The target is nicotinic acid mononucleotide adenyltransferase from the Bacteroidota/Chlorobiota group, possibly just one domain of it. The site is a stretch of strands and adjoining loops, mixing aromatic and aliphatic side chains with polar and charged ones. Our binder is a nanobody, and both chains are numbered sequentially, without an antibody numbering scheme. Every structure and binding effect here, however plausible, is predicted rather than measured.

Target sequence: MIKSIVKFLLILFSGVIYSQSFTGNYFVGEQKVTITIEDNFYYIIYEDGNIKRLLQYEENTPENDQIWLEWQKVKQTTRQTGTLVFKQDYTGGIYTDYRTGQEFIIKKRD

Starting nanobody: DVQLVESGGGLVQPGGSLRLSCAASESIVSRYPMAWYRQGPGEQRELVAVITRLDDIYYADSVKGRFTISRDNAKNMVYLLMSNLRPEDTAVYYCNRIRRDPWGQGTQVTVSS

Predicted complex (target, then binder):
Amino acid sequence: MIKSIVKFLLILFSGVIYSQSFTGNYFVGEQKVTITIEDNFYYIIYEDGNIKRLLQYEENTPENDQIWLEWQKVKQTTRQTGTLVFKQDYTGGIYTDYRTGQEFIIKKRD
Amino acid sequence: DVQLVESGGGLVQPGGSLRLSCAASESIVSRYPMAWYRQGPGEQRELVAVITRLDDIYYADSVKGRFTISRDNAKNMVYLLMSNLRPEDTAVYYCNRIRRDPWGQGTQVTVSS
């Protein structure tokens, strides 16, 4: 299989290098979650079926931890509900749940 | 280069009040969710309060109704007004962008008779 030099270069120059590794399956604590992309928006899907939108910080760089803000529509209002701080390679991180104040270790699975 | 300086701690009797301040070296208070954490002797840091960019506010159950987080975007400041303080509130208090380096030195709050 040819590893596309263009694909590798586009990933490096477009800032998309971790979007492919970012989506996928994780543990947040002991809970299995899936991070996916639909219509150019990122979502996190929890085991209970709860789905929240993820927005990346604009100031993130490939050399730093990758910060994503978790958002949910509550009634007719959108609220920020948590912060995911990933390692730059998306192998793991820490999720902070604002409502409970609890922190959970994020681990990549599969 | 972000720097965070906490201040306003001190010794206070139970039932007393203190106002903590967090000065940020850059224009980050309006751009990031900001939080107060505390760490008691031999304990892990725990989240106390959060204020988001949209002014969503969250408190730990142990401080609800007694503590108030606020911010002043023009001054790049975050505040924690603590009232009806208890000995269990004794800790070093830190402000942070939610588990991100750098951390400040913190400010000591001691509640003792």

## Round 1: D56S

The nanobody's Asp56, in CDR2, lies against target Arg79, forming a salt bridge with it and a hydrogen bond to the Gln80 backbone. With serine here, the design comes out far behind the start in the prediction. No reliable pose emerges, probably because a short, neutral side chain cannot replace the charge pairing.

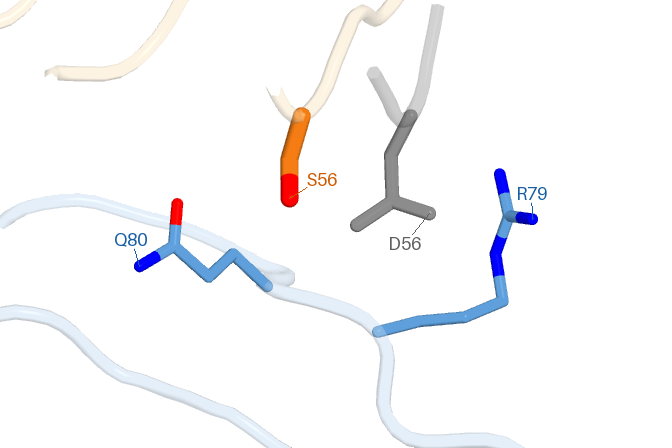
D56S near target Arg79 and Gln80, with the old side chain gray, the new one orange and target residues blue. The close-ups each come from a single predicted structure, whose polar contacts are dashed; the description keeps to bonds found in a majority of the models.

## Round 2: Y58E

Also in CDR2, Tyr58 rests on target Tyr98 and Arg99 and hydrogen-bonds to the Gln80 backbone. Glutamate makes the nanobody much less likely to bind, by the model, and leaves its placement uncertain. A carboxylate might seem to suit the nearby arginines, but the lost ring apparently matters more.

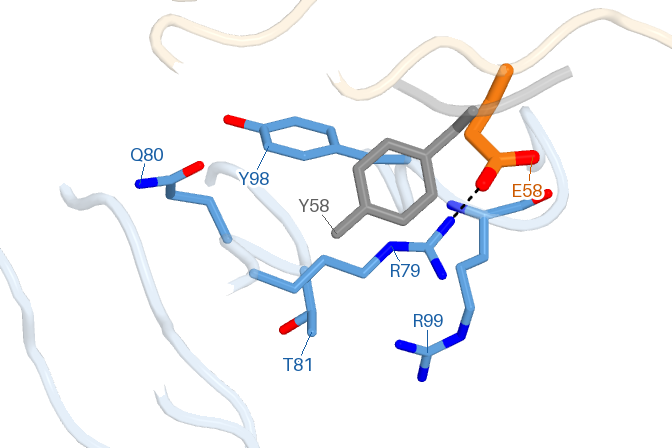
Y58E with target Arg79, Gln80, Tyr98 and Arg99.

## Round 3: Y58V

Valine now replaces the same tyrosine, which spans target Gln80, Tyr98 and Arg99. The prediction puts it far behind, with no dependable pose. Valine is hydrophobic, but presumably too short to fill the space, and its side chain cannot hydrogen-bond.

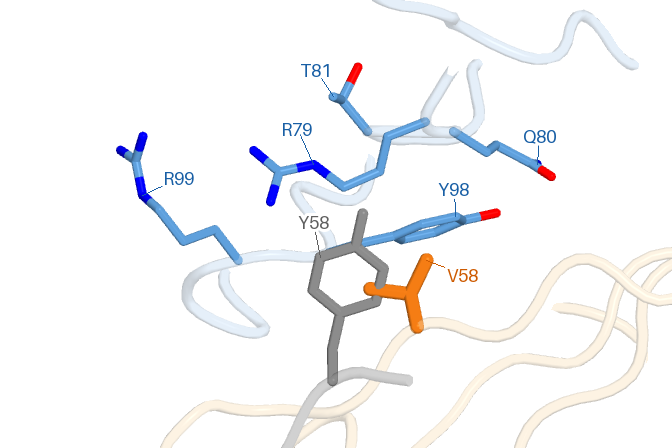
Y58V beside target Arg79, Gln80, Tyr98 and Arg99.

## Round 4: R31L

In CDR1, Arg31 forms a salt bridge with target Glu59. The leucine variant comes out about level in the prediction and is not kept. The bridge goes, and the backbone of Leu31 hydrogen-bonds to target Tyr57. Either that compensates or the bridge was contributing little.

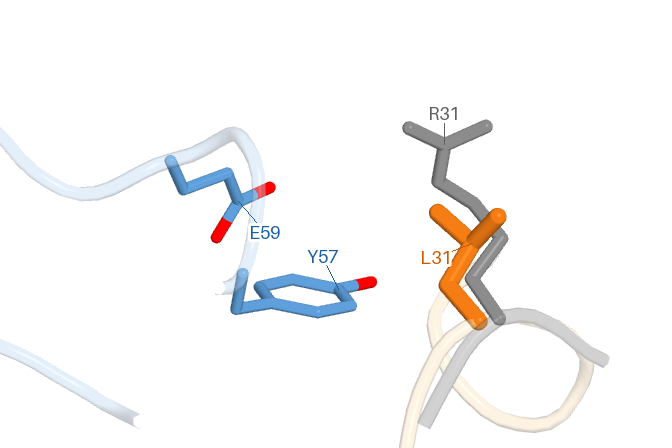
R31L near target Tyr57 and Glu59.

## Round 5: Y58I

This substitution puts isoleucine in place of Tyr58, the partner of target Gln80, Tyr98 and Arg99. By the model, binding is far less likely, and no pose can be trusted. Extra aliphatic bulk seems a poor replacement for a flat ring with a hydroxyl at its tip.

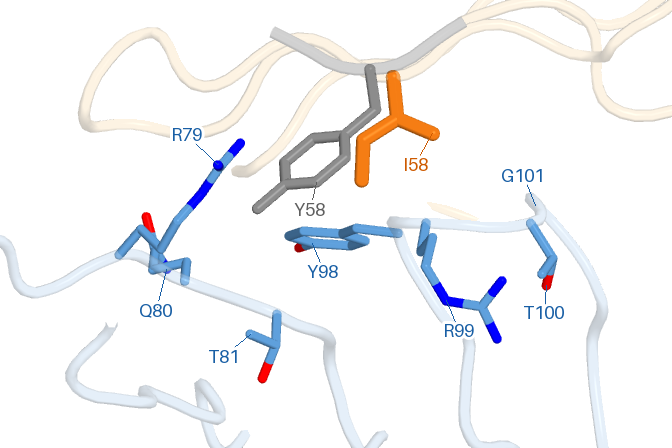
Y58I among target Arg79, Gln80, Tyr98, Arg99 and their neighbours.

## Round 6: I98L

The nanobody's Ile98, in CDR3, sits against target Thr83 and Thr96. Its isomer leucine falls far behind in the prediction, without a convincing pose. Only the branch point has moved, so the fit against the threonines may be shape-sensitive, though the contacts hardly explain so large an effect.

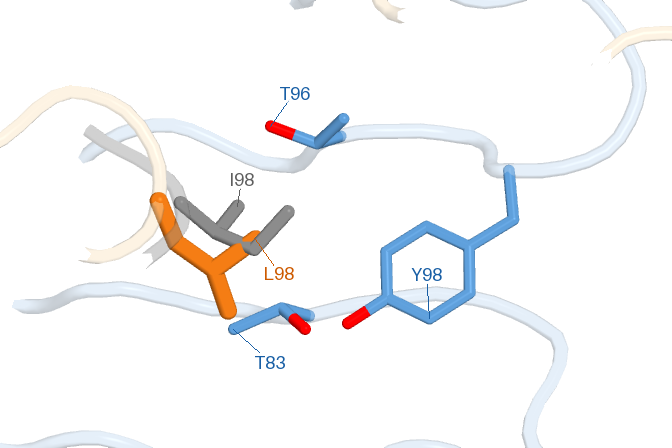
I98L with target Thr83, Thr96 and Tyr98.

## Round 7: P33Y

Pro33, in CDR1, touches target Tyr57 and Leu69. Tyrosine here comes out ahead in the prediction and becomes the running best. Tyr33 keeps those contacts, extends to pack against Gln80 and hydrogen-bond with it, and makes a backbone hydrogen bond to Tyr57. A larger ring with a polar tip plausibly suits this mixed patch.

The pose also shifts. Framework Leu47 meets target Thr96, and backbone-to-backbone hydrogen bonds join Leu47 to target Gly101 and the nanobody's Asp61 to target Arg99. Meanwhile its Arg31 loses the bridge to Glu59, and its Thr52 leaves Gln80 and Tyr98. Some of the gain may come from this reseating.

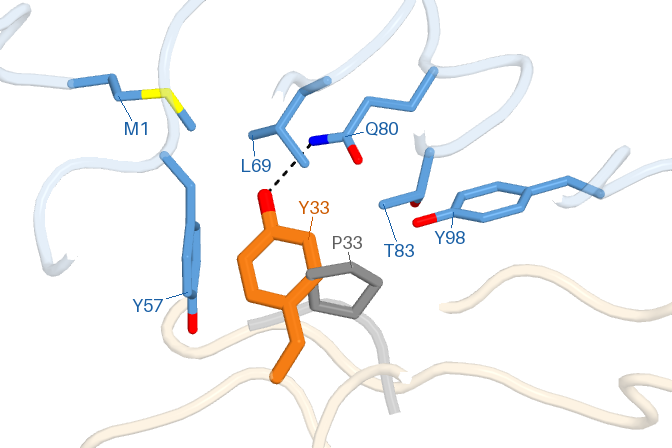
P33Y with target Tyr57, Leu69, Gln80, Thr83 and Tyr98.

## Round 8: R99P

With P33Y carried forward, the nanobody's own Arg99, in CDR3, lies against target Ile94 and Glu103 and forms a salt bridge with the latter. Proline is far less likely to bind, by the model, and yields no credible pose. It gives up both reach and charge, and may also distort the loop.

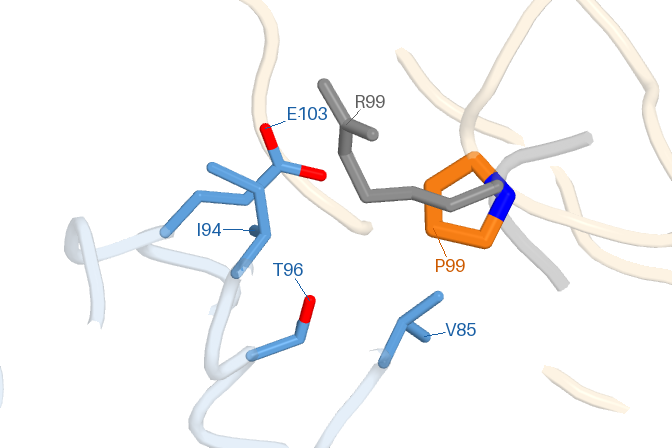
R99P laid onto the earlier design's pose, near target Val85, Ile94, Thr96 and Glu103.

## Round 9: Y58K

In the shifted pose, the nanobody's Tyr58 contacts target Arg79, Gln80 and Tyr98, still hydrogen-bonding to the Gln80 backbone. Lysine lands far behind the running best in the prediction, its pose unresolved. Like the other replacements it lacks the ring, which is the likeliest common cause; a positive charge near Arg79 may add to the cost.

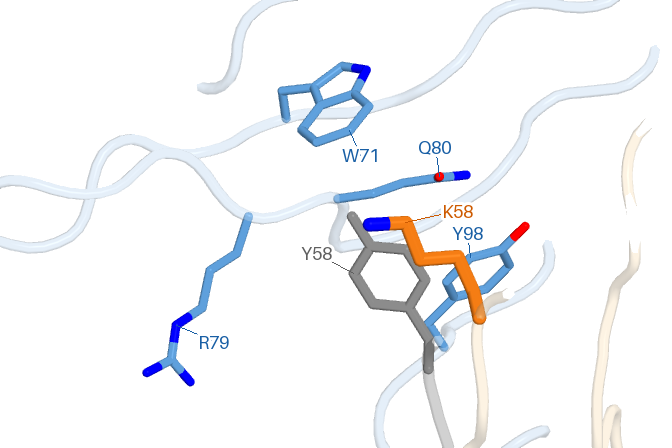
Y58K with target Trp71, Arg79, Gln80 and Tyr98.

## Round 10: R99N

Asparagine replaces the CDR3 arginine that contacts target Ile94 and pairs with Glu103. The design comes out far behind in the prediction. It does hold a pose: Asn99 touches Ile94 and hydrogen-bonds to Thr96 and Glu103. Elsewhere, the nanobody's Arg100 picks up target Ile67, while its Tyr58 loses the bond to Gln80. Neutral hydrogen bonds apparently cannot make up for arginine's charge pairing.

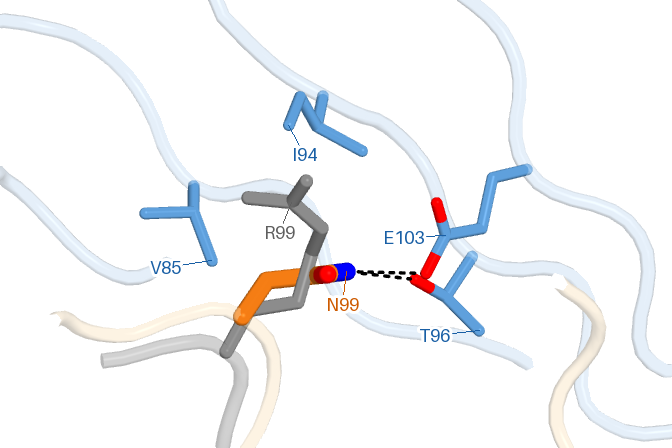
R99N beside target Val85, Ile94, Thr96 and Glu103.

## Round 11: Y33W

The nanobody's Tyr33 packs against target Tyr57, Leu69 and Gln80, with hydrogen bonds to Tyr57 and Gln80. By the model, tryptophan makes binding much less likely, and no firm placement is found. The indole may be too wide, and it has no hydroxyl to offer Gln80.

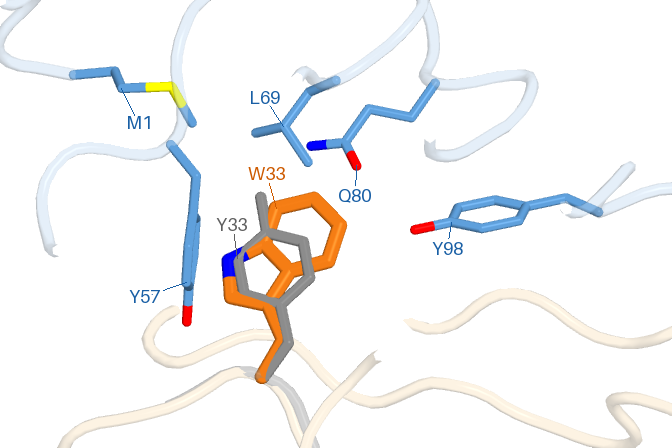
Y33W laid onto the earlier design's pose, with target Tyr57, Leu69, Gln80 and Tyr98.

## Round 12: R99K

Here lysine takes over from the nanobody's Arg99, next to target Ile94 and Glu103. The prediction leaves it far behind, with no reliable pose. Charge alone therefore seems insufficient: arginine's length and flat guanidinium, which can engage both carboxylate oxygens, probably matter too.

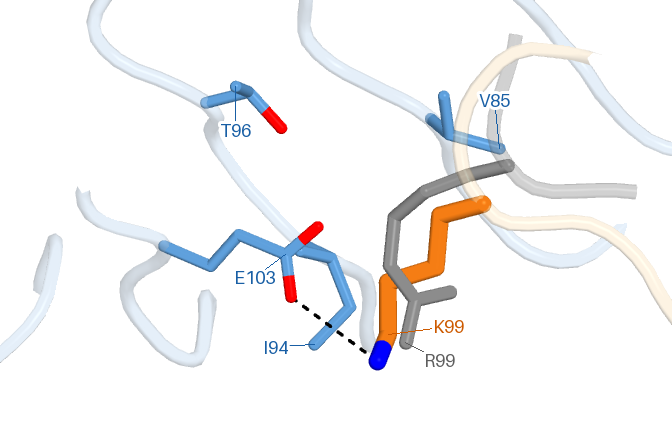
R99K near target Val85, Ile94, Thr96 and Glu103.

## Round 13: R53L

In the running best, Arg53 of CDR2 lies along target Glu58 and forms salt bridges with Glu58 and Glu59. The leucine variant is less likely to bind, by the model. Leu53 makes no persistent contact with the target, as one might expect of a hydrocarbon facing an acidic loop.

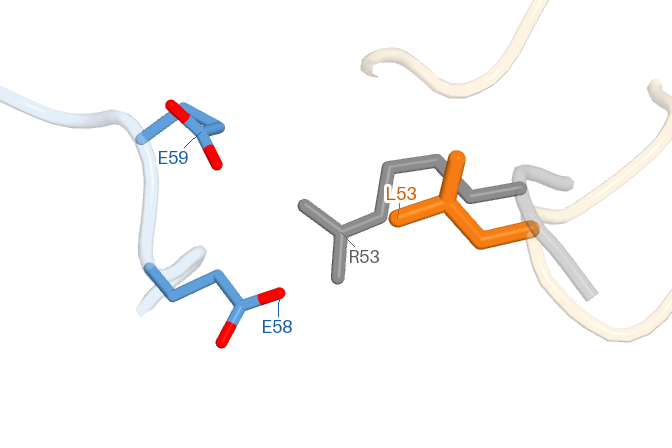
R53L with target Glu58 and Glu59.

## Round 14: R99Y

This round tries tyrosine in place of the CDR3 arginine reaching target Ile94 and Glu103. It comes out far behind in the prediction, without a trustworthy pose. Bulk and a hydroxyl seem no better than the other alternatives at reproducing the guanidinium's pairing with Glu103.

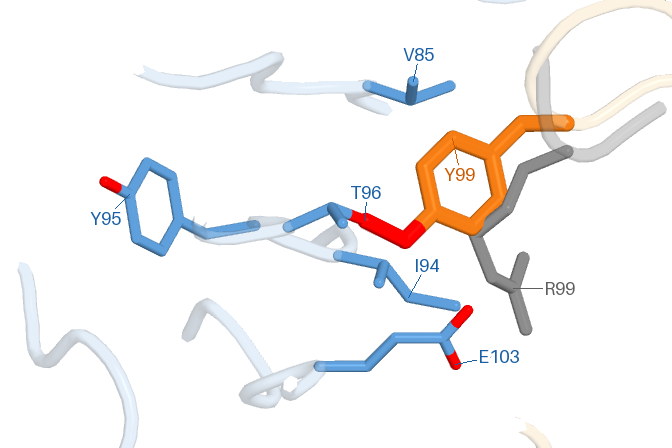
R99Y with target Val85, Ile94, Thr96 and Glu103.

## Round 15: I98L

The substitution from round 6 returns, now alongside Tyr33, where the nanobody's Ile98 touches only target Thr83. It comes out ahead in the prediction and becomes the running best. Leu98 packs against target Ile67 instead, while the neighbouring Arg100 gains contacts with target Tyr57 and Ile67 and a hydrogen bond to Asn60.

Only P33Y separates this round from the earlier attempt. The shifted pose probably lets leucine reach a hydrophobic partner and helps CDR3 settle.

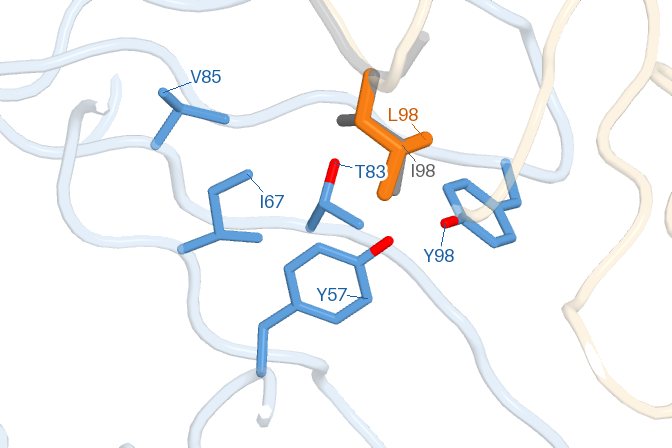
I98L with target Tyr57, Ile67, Thr83, Val85 and Tyr98.

## Round 16: Y32L

The running best now carries P33Y and I98L, and its Tyr32, in CDR1, rests against target Glu59. Leucine here is much less likely to bind, by the model, and the pose becomes uncertain. That modest contact does not explain the drop; the ring may also support the loop that presents Tyr33.

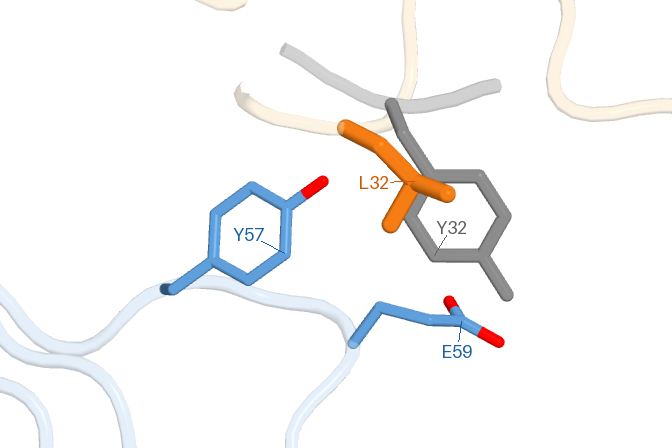
Y32L near target Tyr57 and Glu59.

## Round 17: R53G

The nanobody's Arg53 now packs against target Glu58 and forms a salt bridge with it. Glycine puts the design far behind in the prediction, with no dependable pose. Like leucine, it forfeits the charge pairing, and it may also loosen CDR2, although the two were tested in different backgrounds.

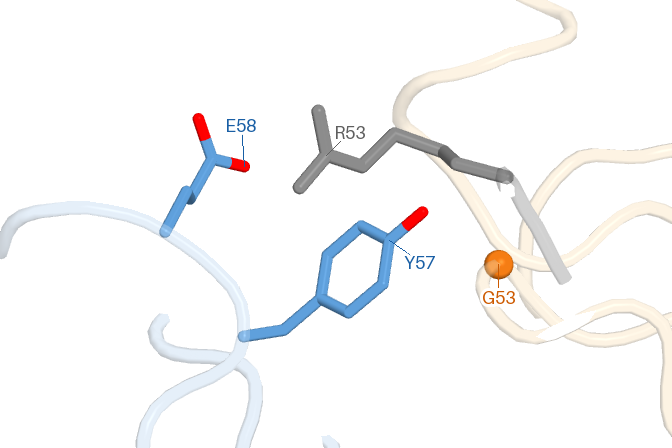
R53G beside target Tyr57 and Glu58.

## What this target wants

The best design overall is that of round 15, carrying P33Y and I98L. It comes out far ahead of the start in the prediction, though its modelled interface is only moderately confident.

Final nanobody: DVQLVESGGGLVQPGGSLRLSCAASESIVSRYYMAWYRQGPGEQRELVAVITRLDDIYYADSVKGRFTISRDNAKNMVYLLMSNLRPEDTAVYYCNRLRRDPWGQGTQVTVSS

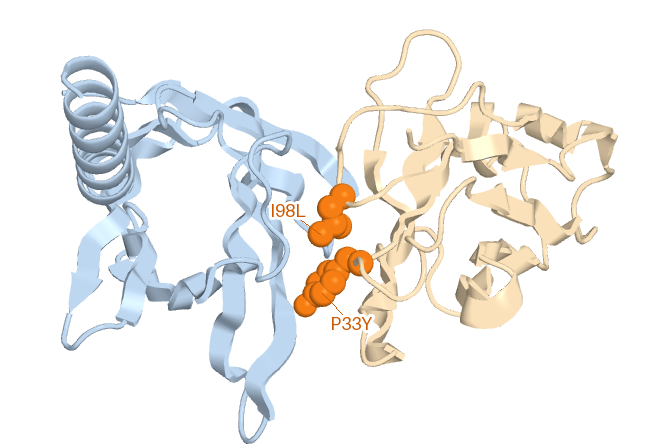
The final complex, with the target pale blue, the nanobody pale orange and the side chains that differ from the start as orange spheres.

The predictions favor tyrosines at nanobody positions 33 and 58, both hydrogen-bonding to target Gln80, with one ring on Tyr57 and Leu69 and the other on Tyr98. They also favor keeping the nanobody's Tyr32 against target Glu59, and arginines at 53 and 99 to meet target Glu58 and Glu103. At 98, leucine against target Ile67 is preferred, but only with Tyr33 present.

The nanobody's Leu47, Val50, Asp61 and Arg100 complete the modelled interface, and its Lys64 sits near the like charge of target Arg79, but none of these was varied. Asp56 mattered in the starting pose, though it is not among the final contacts, and position 31 tolerated leucine in the starting design.

The predictions argue against aliphatic or charged replacements at 58, tryptophan at 33, leucine at 32, losing the charge at 53, and every replacement tried at 99, even lysine. They also suggest that a substitution rejected in one pose deserves another look once the pose moves.